# Side-chain replacements in a nanobody designed against a DUF1450 protein

The target was a DUF1450 domain-containing protein from Chloroflexota.

Target sequence: MPKNSHKVKLALKYCGSCNPHVDLTRIARHLTKVAEARGDFQLVPLPEDGIDVVVILCGCPRACGNKAEVRARAGQSLLTAGESVNGRHVPEAHLPSTVEQELIKILDS

Starting nanobody, numbered sequentially along the chain: QVKLEESGGGLVQAGGSLRLSCAASGRIDSIFFMGWFRQTPGKERELVAAIGWEFDGSHYADSVKGRFTISRDNAKSTVYLQMNSLKPEDTAVYYCAADPYDNDDYYWGPGTQVTVSS

In silico complex, binder last:
């Protein structure tokens, strides 16, 4: 990002009360590394103002954390629920890279 | 399974400084963010500052930017809030919070009172 761009604010919302099929910490740690490497977005806690993107991390298909009030906290949302990203099936091994790819599309738009 | 213990609150005159500490114990490997909230009677808790546990990133409410500094010491599992240039409106109960991977909600400390006299 050029010097006159602000960092995109990214928040994560965990669905920790589900019986998880997927290891959410792998996705979150991957996004943390991407944020450190790129410098054009930053991870912020959910109560932060001005969130651009919220990634809802659910370890199972029930997606208990995908609530209207959570989605309303940000300009855009991404949902990973079990082995899916925004309703598309994604094998578990590819979840971190797929979420990263979707975030990069948002940053480039 | 994360226990948070705050210390460092008290009474201070306006313009003064305090340093809050929050020690975390238990399943600390599940922490993503740690931070401080504050609450005055009749109001909701508000975020004051937060810091990433294993990544660079600190965040401040607009009302405290330039006056408060959050920091961490991962070896001691402790987060600090340095509060400078304190104002009477900073008077509140300050709560340490941990945002975990393994729970929908934050873990909370019991709170510590900060009172800033004019």
């Amino acid at each position: 990002m050029p010097k006159n761009s602000h960092k995109v604010k990214l928040a994560l919302k965990y669905c920790g009360s589900c019986n998880p099929h997927v290891d959410l910490t792998r996705i979150a740690r991957h996004l943390t590394k991407v944020a450190e490497a790129r410098g054009d977005f930053q991870l912020v806690p959910l109560p932060e103002d001005g969130i651009d993107v919220v990634v809802i991390l659910c370890g199972c298909p029930r997606a208990c954390g995908n609530k209207a009030e959570v989605r309303a906290r940000a300009g855009q949302s991404l949902l990973t629920a079990g082995e899916s990203v925004n309703g598309r099936h994604v094998p578990e091994a590819h979840l971190p890279s797929t979420v990263e790819q979707e975030l990069i599309k948002i940053l480039d738009s | 399974q994360v226990k948070l213990e705050e210390s460092g609150g008290g009474l201070v005159q306006a313009g003064g400084s305090l340093r809050l500490s929050c020690a975390a114990s238990g399943r600390i490997d599940s922490i993503f963010f740690m931070g401080w909230f504050r609450q005055t009677p009749g109001k909701e808790r508000e975020l004051v500052a937060a810091i990433g546990w294993e990544f660079d990133g600190s965040h401040y409410a607009d009302s405290v930017k330039g006056r408060f500094t959050i920091s961490r010491d991962n070896a001691k599992s402790t987060v600090y809030l340095q509060m400078n240039s304190l104002k009477p409106e900073d008077t509140a109960v300050y709560y340490c919070a941990a945002d975990p991977y393994d729970n929908d909600d934050y873990y909370w400390g019991p709170g510590t009172q900060v009172t800033v006299s004019s």

All structures and outcomes were computed rather than measured, so every statement about binding is a prediction drawn from a modelled interface.

## Mutant 1

The replacements D56T, D104E and Y106Q lowered predicted affinity, and the starting design was retained. In the binder's CDR3, D104 had made a backbone hydrogen bond to target K13 and rested against C15, while Y106 had lain on target P47. Binder D56 had only grazed target E36. The mutant could not be placed on the target with confidence, so the loss could not be traced to a particular contact.

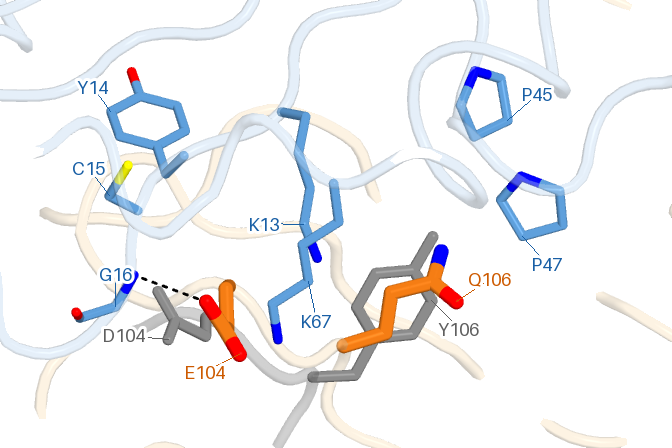
D104E and Y106Q near target K13, C15 and P47, with old side chains in gray, new ones in orange and target residues in blue. Throughout, dashed lines are the polar contacts of just the one model drawn; only those that persist from model to model count as bonds in the text.

## Mutant 2

With E54D, G57S, D102G and N103E, predicted affinity rose, and this became the best design so far. The shorter D54 preserved a salt bridge to target R29, and S57 added a hydrogen bond to the backbone of target L43. G102 formed a backbone hydrogen bond to target Y14, which E103 only brushed. Binder D104 exchanged its backbone hydrogen bond to target K13 for a salt bridge and settled against target Y14 as binder Y101 left it. Glycine's flexibility may have let CDR3 fit more closely, although no replacement was tested alone.

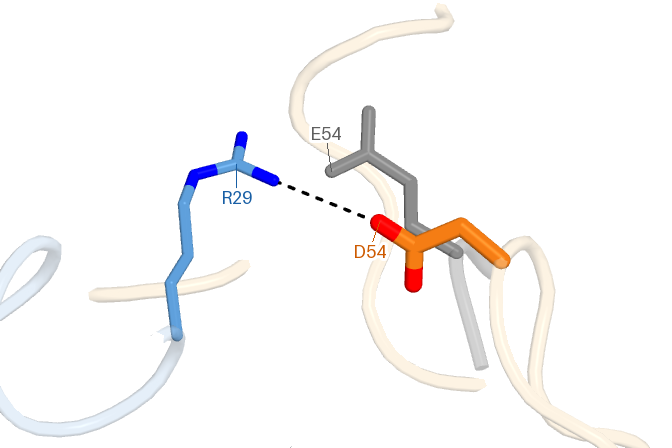
E54D beside target R29.

## Mutant 3

The combination F32I, D54N, Y101E and G102L was disfavored by the calculation. Binder Y101 had covered T25, A28 and R29 on the target helix and hydrogen-bonded to T32, whereas glutamate hardly reached the target. The uncharged N54 lost the salt bridge to target R29, and L102 lost the backbone hydrogen bond to target Y14. I32 still found packing, against target L12, Y14 and A28, but this apparently did not compensate.

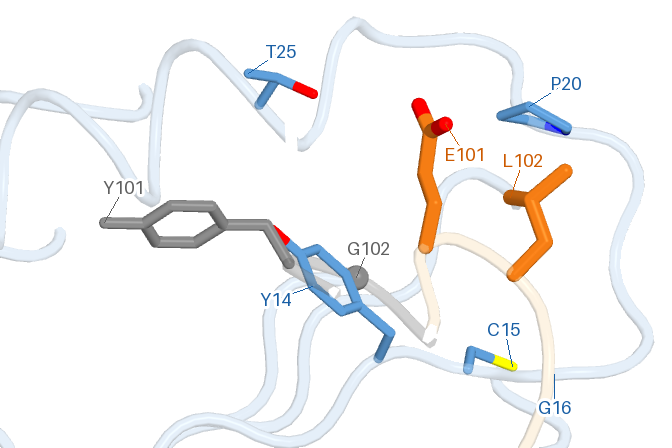
Y101E and G102L near target Y14, G16 and T25, with the earlier binder overlaid on the new pose.

## Mutant 4

Predicted affinity fell sharply with S30D, D54G, E103R and D104N, and no reliable binding pose emerged. Binder S30 and E103 had been peripheral, but D54 and D104 had formed salt bridges with target R29 and K13, respectively. Removing both carboxylates while adding an arginine may have left the binder poorly matched to these positive charges.

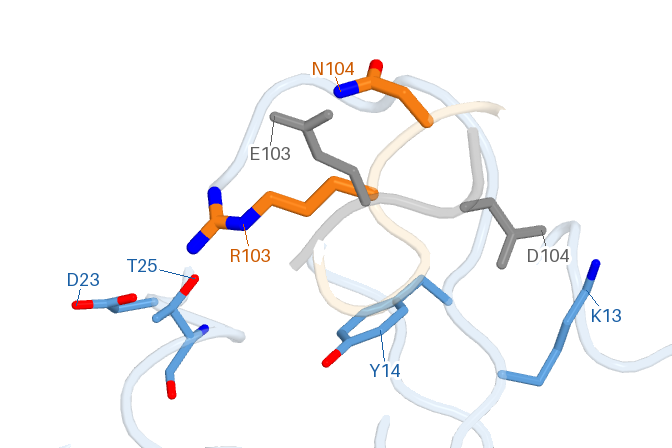
D104N and E103R near target K13, Y14 and D23.

## Mutant 5

P100F, G102A and D104G left predicted affinity about the same and were not carried forward. F100, like the proline before it, merely skimmed target Y14. A102 gave up the backbone hydrogen bond to that residue, and G104 lost the aspartate's packing and polar bonds with target K13 and Y14. The contacts did not explain why these losses cost so little, but D104 was evidently dispensable in this combination.

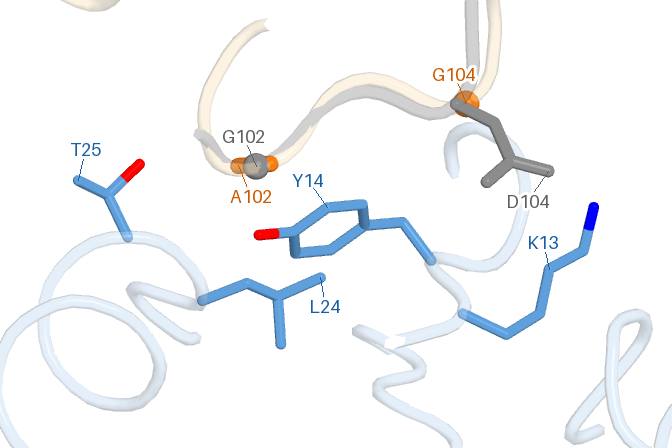
D104G and G102A near target K13, Y14, L24 and T25.

## Mutant 6

The calculation strongly disfavored S57Y, D104W and Y106V, and it gave no dependable complex. Binder S57 had bonded to the backbone of target L43, and D104 to target K13 and the Y14 backbone, while Y106 had only a light contact with target P47. Large aromatic rings may have fitted badly where short polar side chains had approached the target's main chain.

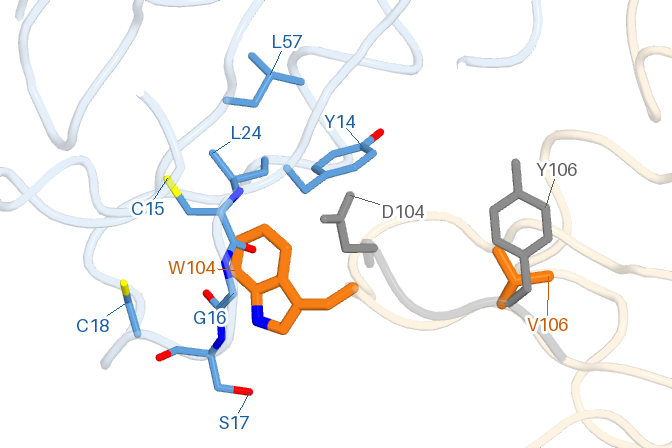
D104W and Y106V with target Y14, C15, G16 and S17.

## Mutant 7

After F32G, F33W and P100L, predicted affinity fell. Glycine removed the packing of binder F32 against target L12 and L43, and L100 made no lasting contact. Binder F33 had spanned target L43, V44 and P45, but the larger tryptophan lay on P45 and P47. The binder shifted, with its F55 taking over target V44 and P45 from its H59. This suggested that the CDR1 side chains helped set the binder's position.

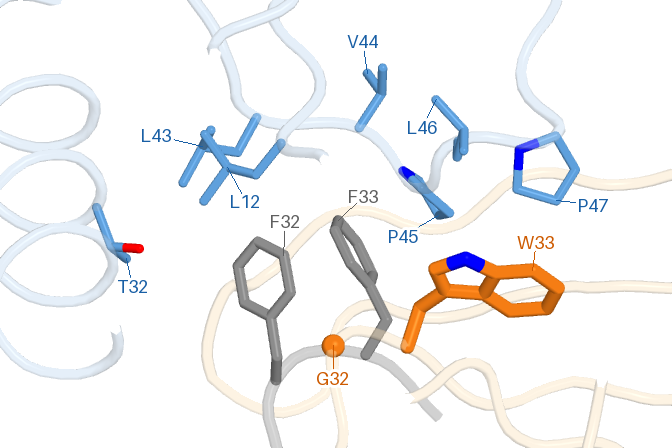
F33W and F32G near target L12, L43, P45 and P47.

## Mutant 8

G52L, F55Y and D99Q raised predicted affinity, and this mutant succeeded mutant 2 as the best design so far. Where glycine had made no stable contact, L52 packed against T32 and E36 on the target helix. Y55 kept the ring contacts with those residues but left target L43, and Q99 stayed clear of the target. Binder S57 moved its hydrogen bond from target L43 to E36, while binder D29 lost a backbone hydrogen bond to target R29. The leucine's added packing was a plausible source of the gain, though its effect was not isolated.

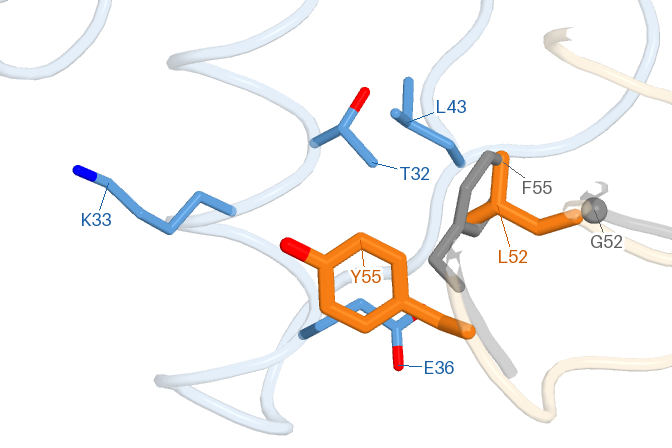
F55Y and G52L near target T32, K33, E36 and L43.

## Mutant 9

Introducing Y55K, G102F and D104W produced a large fall in predicted affinity and left the pose uncertain. Lysine removed the ring that had lain on target T32 and E36. In CDR3, bulky aromatics replaced the glycine and aspartate that had hydrogen-bonded to target Y14, so crowding there may have compounded a loss of packing on the helix.

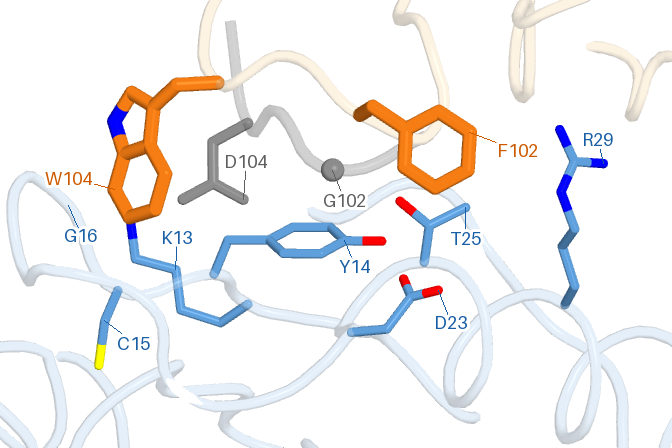
D104W and G102F near target K13, Y14 and T25.

## Mutant 10

The mutant carrying S57P, Y101S and D104S was heavily disfavored by the calculation. Without a trustworthy pose, the cause could only be inferred. Proline lacked the hydroxyl suited to bonding with target E36, S101 was probably too small to cover target T25, A28 and R29, and S104 had no charge to pair with target K13.

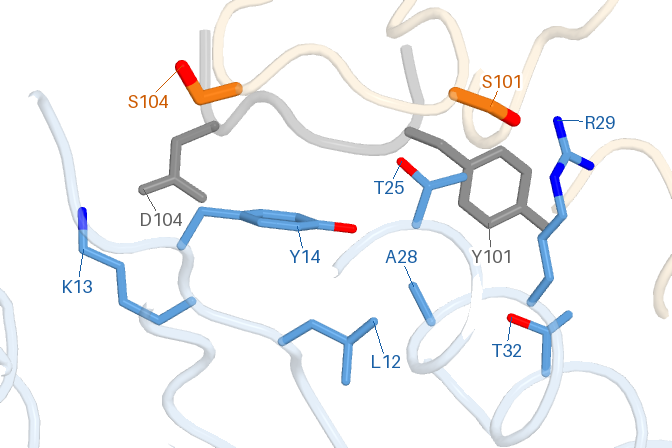
Y101S and D104S near target K13, Y14, T25, A28 and R29.

## Mutant 11

With A50K, Y101D and Y106G, predicted affinity dropped steeply, and the binder could not be reliably positioned. Aspartate put a small charged group where the broad ring of Y101 had lain along the target helix. Binder A50 and Y106 had both touched target P45 only lightly, but a long, charged lysine beside that nonpolar residue may also have been costly.

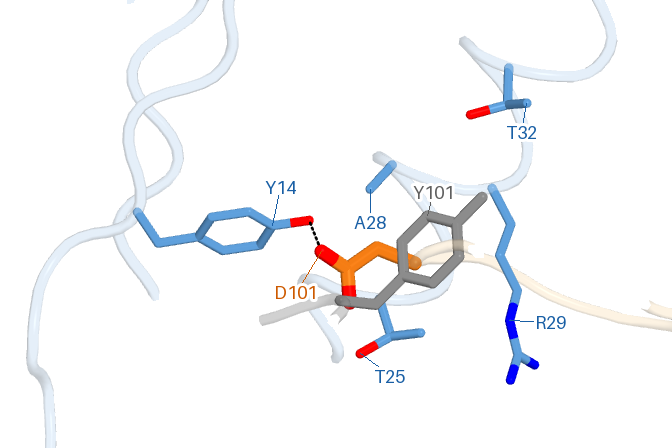
Y101D near target T25, A28, R29 and T32.

## Mutant 12

Y55G, E103D and D104G were strongly disfavored by the calculation, which found no convincing pose. E103D shortened a side chain that scarcely met the target, while the glycines removed those engaging target T32 and E36 on one side and K13 and Y14 on the other. Because D104G had been tolerated in mutant 5, the missing ring at binder position 55, or the combined loss, seemed the likelier cause.

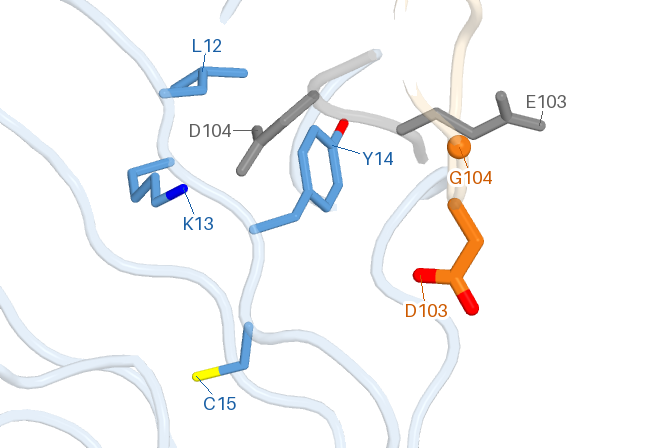
D104G and E103D near target K13, Y14 and C15.

## Mutant 13

The set Y55D, G102W and D104M greatly reduced predicted affinity, and the binding geometry was unresolved. D55 would have brought a negative charge near target E36, where a ring had packed. Methionine could not reproduce the salt bridge to target K13, and tryptophan may have obstructed the close approach that G102 had made to target Y14.

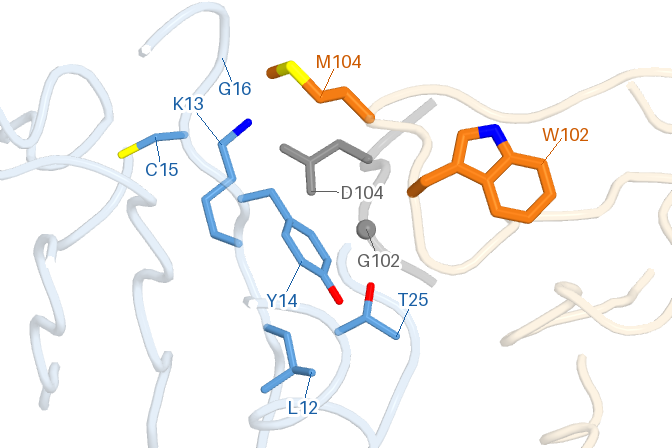
D104M and G102W near target K13, Y14 and G16.

## Mutant 14

Predicted affinity was essentially unchanged by S30D, F32L, Y55F and E103D, so mutant 8 remained the best design so far. D30 gained a salt bridge to target R29, and F55 packed against target K33 as well as T32 and E36. In contrast, L32 reached target L12 and L43 less well than phenylalanine had, and D103 stayed marginal. Gains and losses may have cancelled.

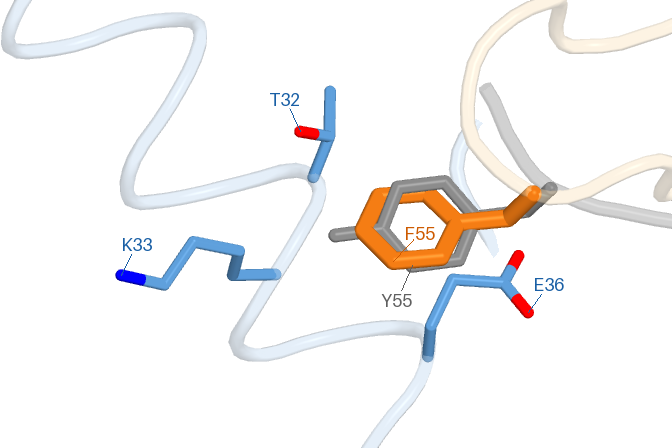
Y55F beside target T32, K33 and E36.

## Mutant 15

Together, I28T, D54E, Y55F and Q99E lowered predicted affinity. The replaced positions offered little explanation: T28 stayed off the target, E54 kept the salt bridge to target R29, F55 packed as in mutant 14, and E99 just reached target L12 and Y14. However, binder D104 moved toward target C15 and G16, losing its packing on K13 and its hydrogen bond to the Y14 backbone. That indirect change may have outweighed a regained backbone hydrogen bond between binder D29 and target R29.

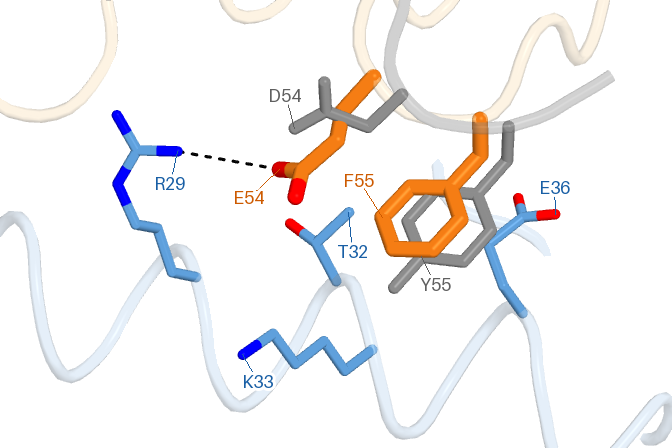
Y55F and D54E near target R29, T32, K33 and E36.

## Mutant 16

F32Y, F33P, Y55F and S57D brought a steep fall in predicted affinity, with no credible complex. Proline removed the F33 ring from target L43, V44 and P45 and may have distorted CDR1. D57 risked repelling target E36, the serine's former partner, and Y32 added a hydroxyl near the nonpolar target L12 and L43. Y55F, tolerated in mutant 14, was a less likely cause.

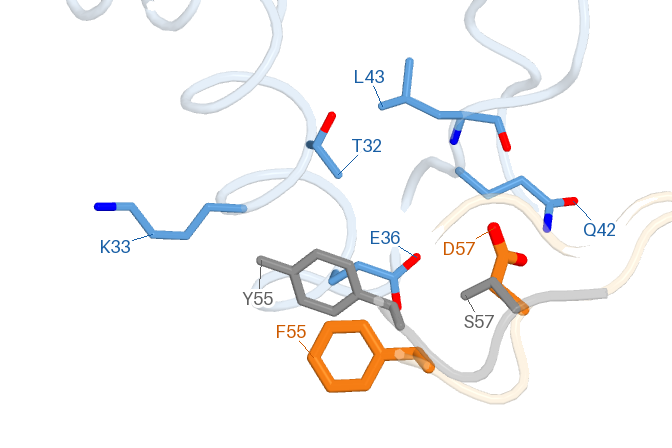
Y55F and S57D near target T32, E36, Q42 and L43.

## Mutant 17

F32M, M34V and D56S were favored by the calculation and were carried forward as the best design so far. The contacts did not readily explain the gain. M32 touched target L12, Y14, T32 and L43 only lightly, where phenylalanine had packed on L12 and L43, and binder positions 34 and 56 had no persistent contact before or after. Binder D29 recovered its backbone hydrogen bond to target R29, perhaps through an adjustment of CDR1, but that bond had also appeared in the disfavored mutant 15.

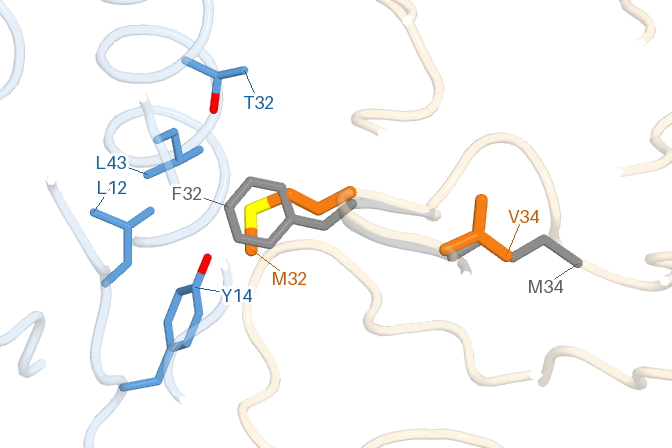
F32M and M34V with target L12, Y14, T32 and L43.

## Mutant 18

With L52I, Y55F, D104G and Y106G, predicted affinity fell far below that of mutant 17. I52 kept target T32 and L43 but lost E36, although F55 still lay on the helix. G104 gave up the contacts with target K13 and Y14, G106 lost a light touch on target P45 and P47, and binder L47 also left P45. A new hydrogen bond from binder Y101 to target T32 apparently could not offset these scattered losses.

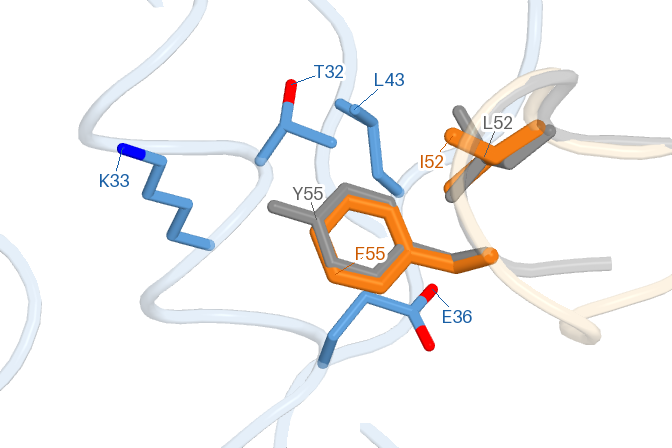
Y55F and L52I near target T32, K33, E36 and L43.

## Mutant 19

The replacements F33L, Q99A and Y106R were strongly disfavored by the calculation. Leucine retained only target V44 from the L43 to P45 stretch that binder F33 had covered. A99 and R106 lost their predecessors' faint contacts, and binder L52 left target E36, although binder Y101 gained packing on target T32. The reduced coverage at binder position 33 was a plausible cause, consistent with mutants 7 and 16.

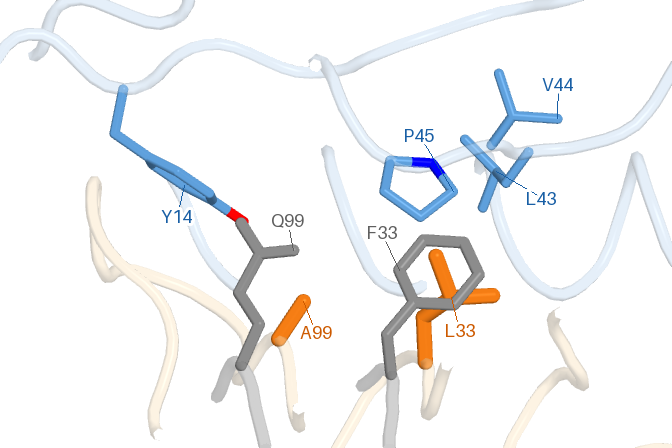
F33L and Q99A near target Y14, L43, V44 and P45.

## The final design and the target's preferences

Mutant 17 was the best design overall, with predicted affinity far above that of the start, although its modelled interface was only moderately confident. It had accumulated F32M, M34V, G52L, E54D, F55Y, D56S, G57S, D99Q, D102G and N103E.

Final sequence: QVKLEESGGGLVQAGGSLRLSCAASGRIDSIMFVGWFRQTPGKERELVAAILWDYSSSHYADSVKGRFTISRDNAKSTVYLQMNSLKPEDTAVYYCAAQPYGEDDYYWGPGTQVTVSS

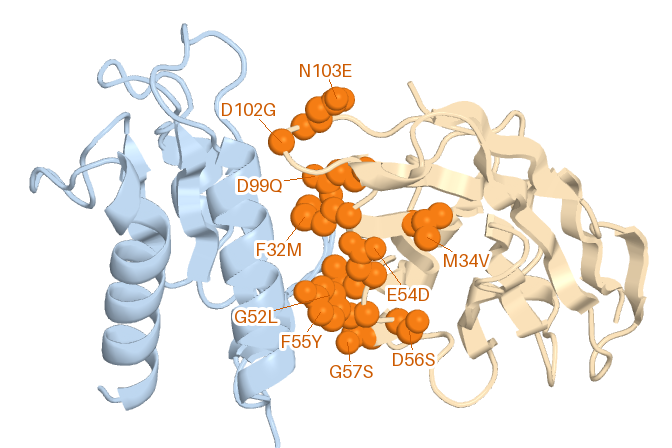
The final complex, with the target in pale blue, the binder in pale orange and side chains that differ from the start as orange spheres.

Because replacements always came in groups, preferences at single positions remained inferences. The predictions favored nonpolar coverage of the target stretch from L43 to P47, centred on binder F33 and supported by F37, L47, A50 and H59. Against the target helix, they favored a binder with leucine at 52, tyrosine or phenylalanine at 55, tyrosine at 101 and a small hydrogen-bonding serine at 57. Beside target K13 and Y14, they favored binder G102 for a backbone hydrogen bond and D104 for a salt bridge, although one combination dispensed with both.

The predictions argued against resizing binder F33, removing the rings at 55 or 101, and placing bulky side chains at 57, 102 or 104. Mutants that lost the negative charge at binder position 54, near target R29, also fared worse, whereas position 32 accepted phenylalanine, leucine or methionine. Overall, the calculation favored broad rings on the target's helix and proline-containing loop, with small residues wherever the binder approached the target backbone.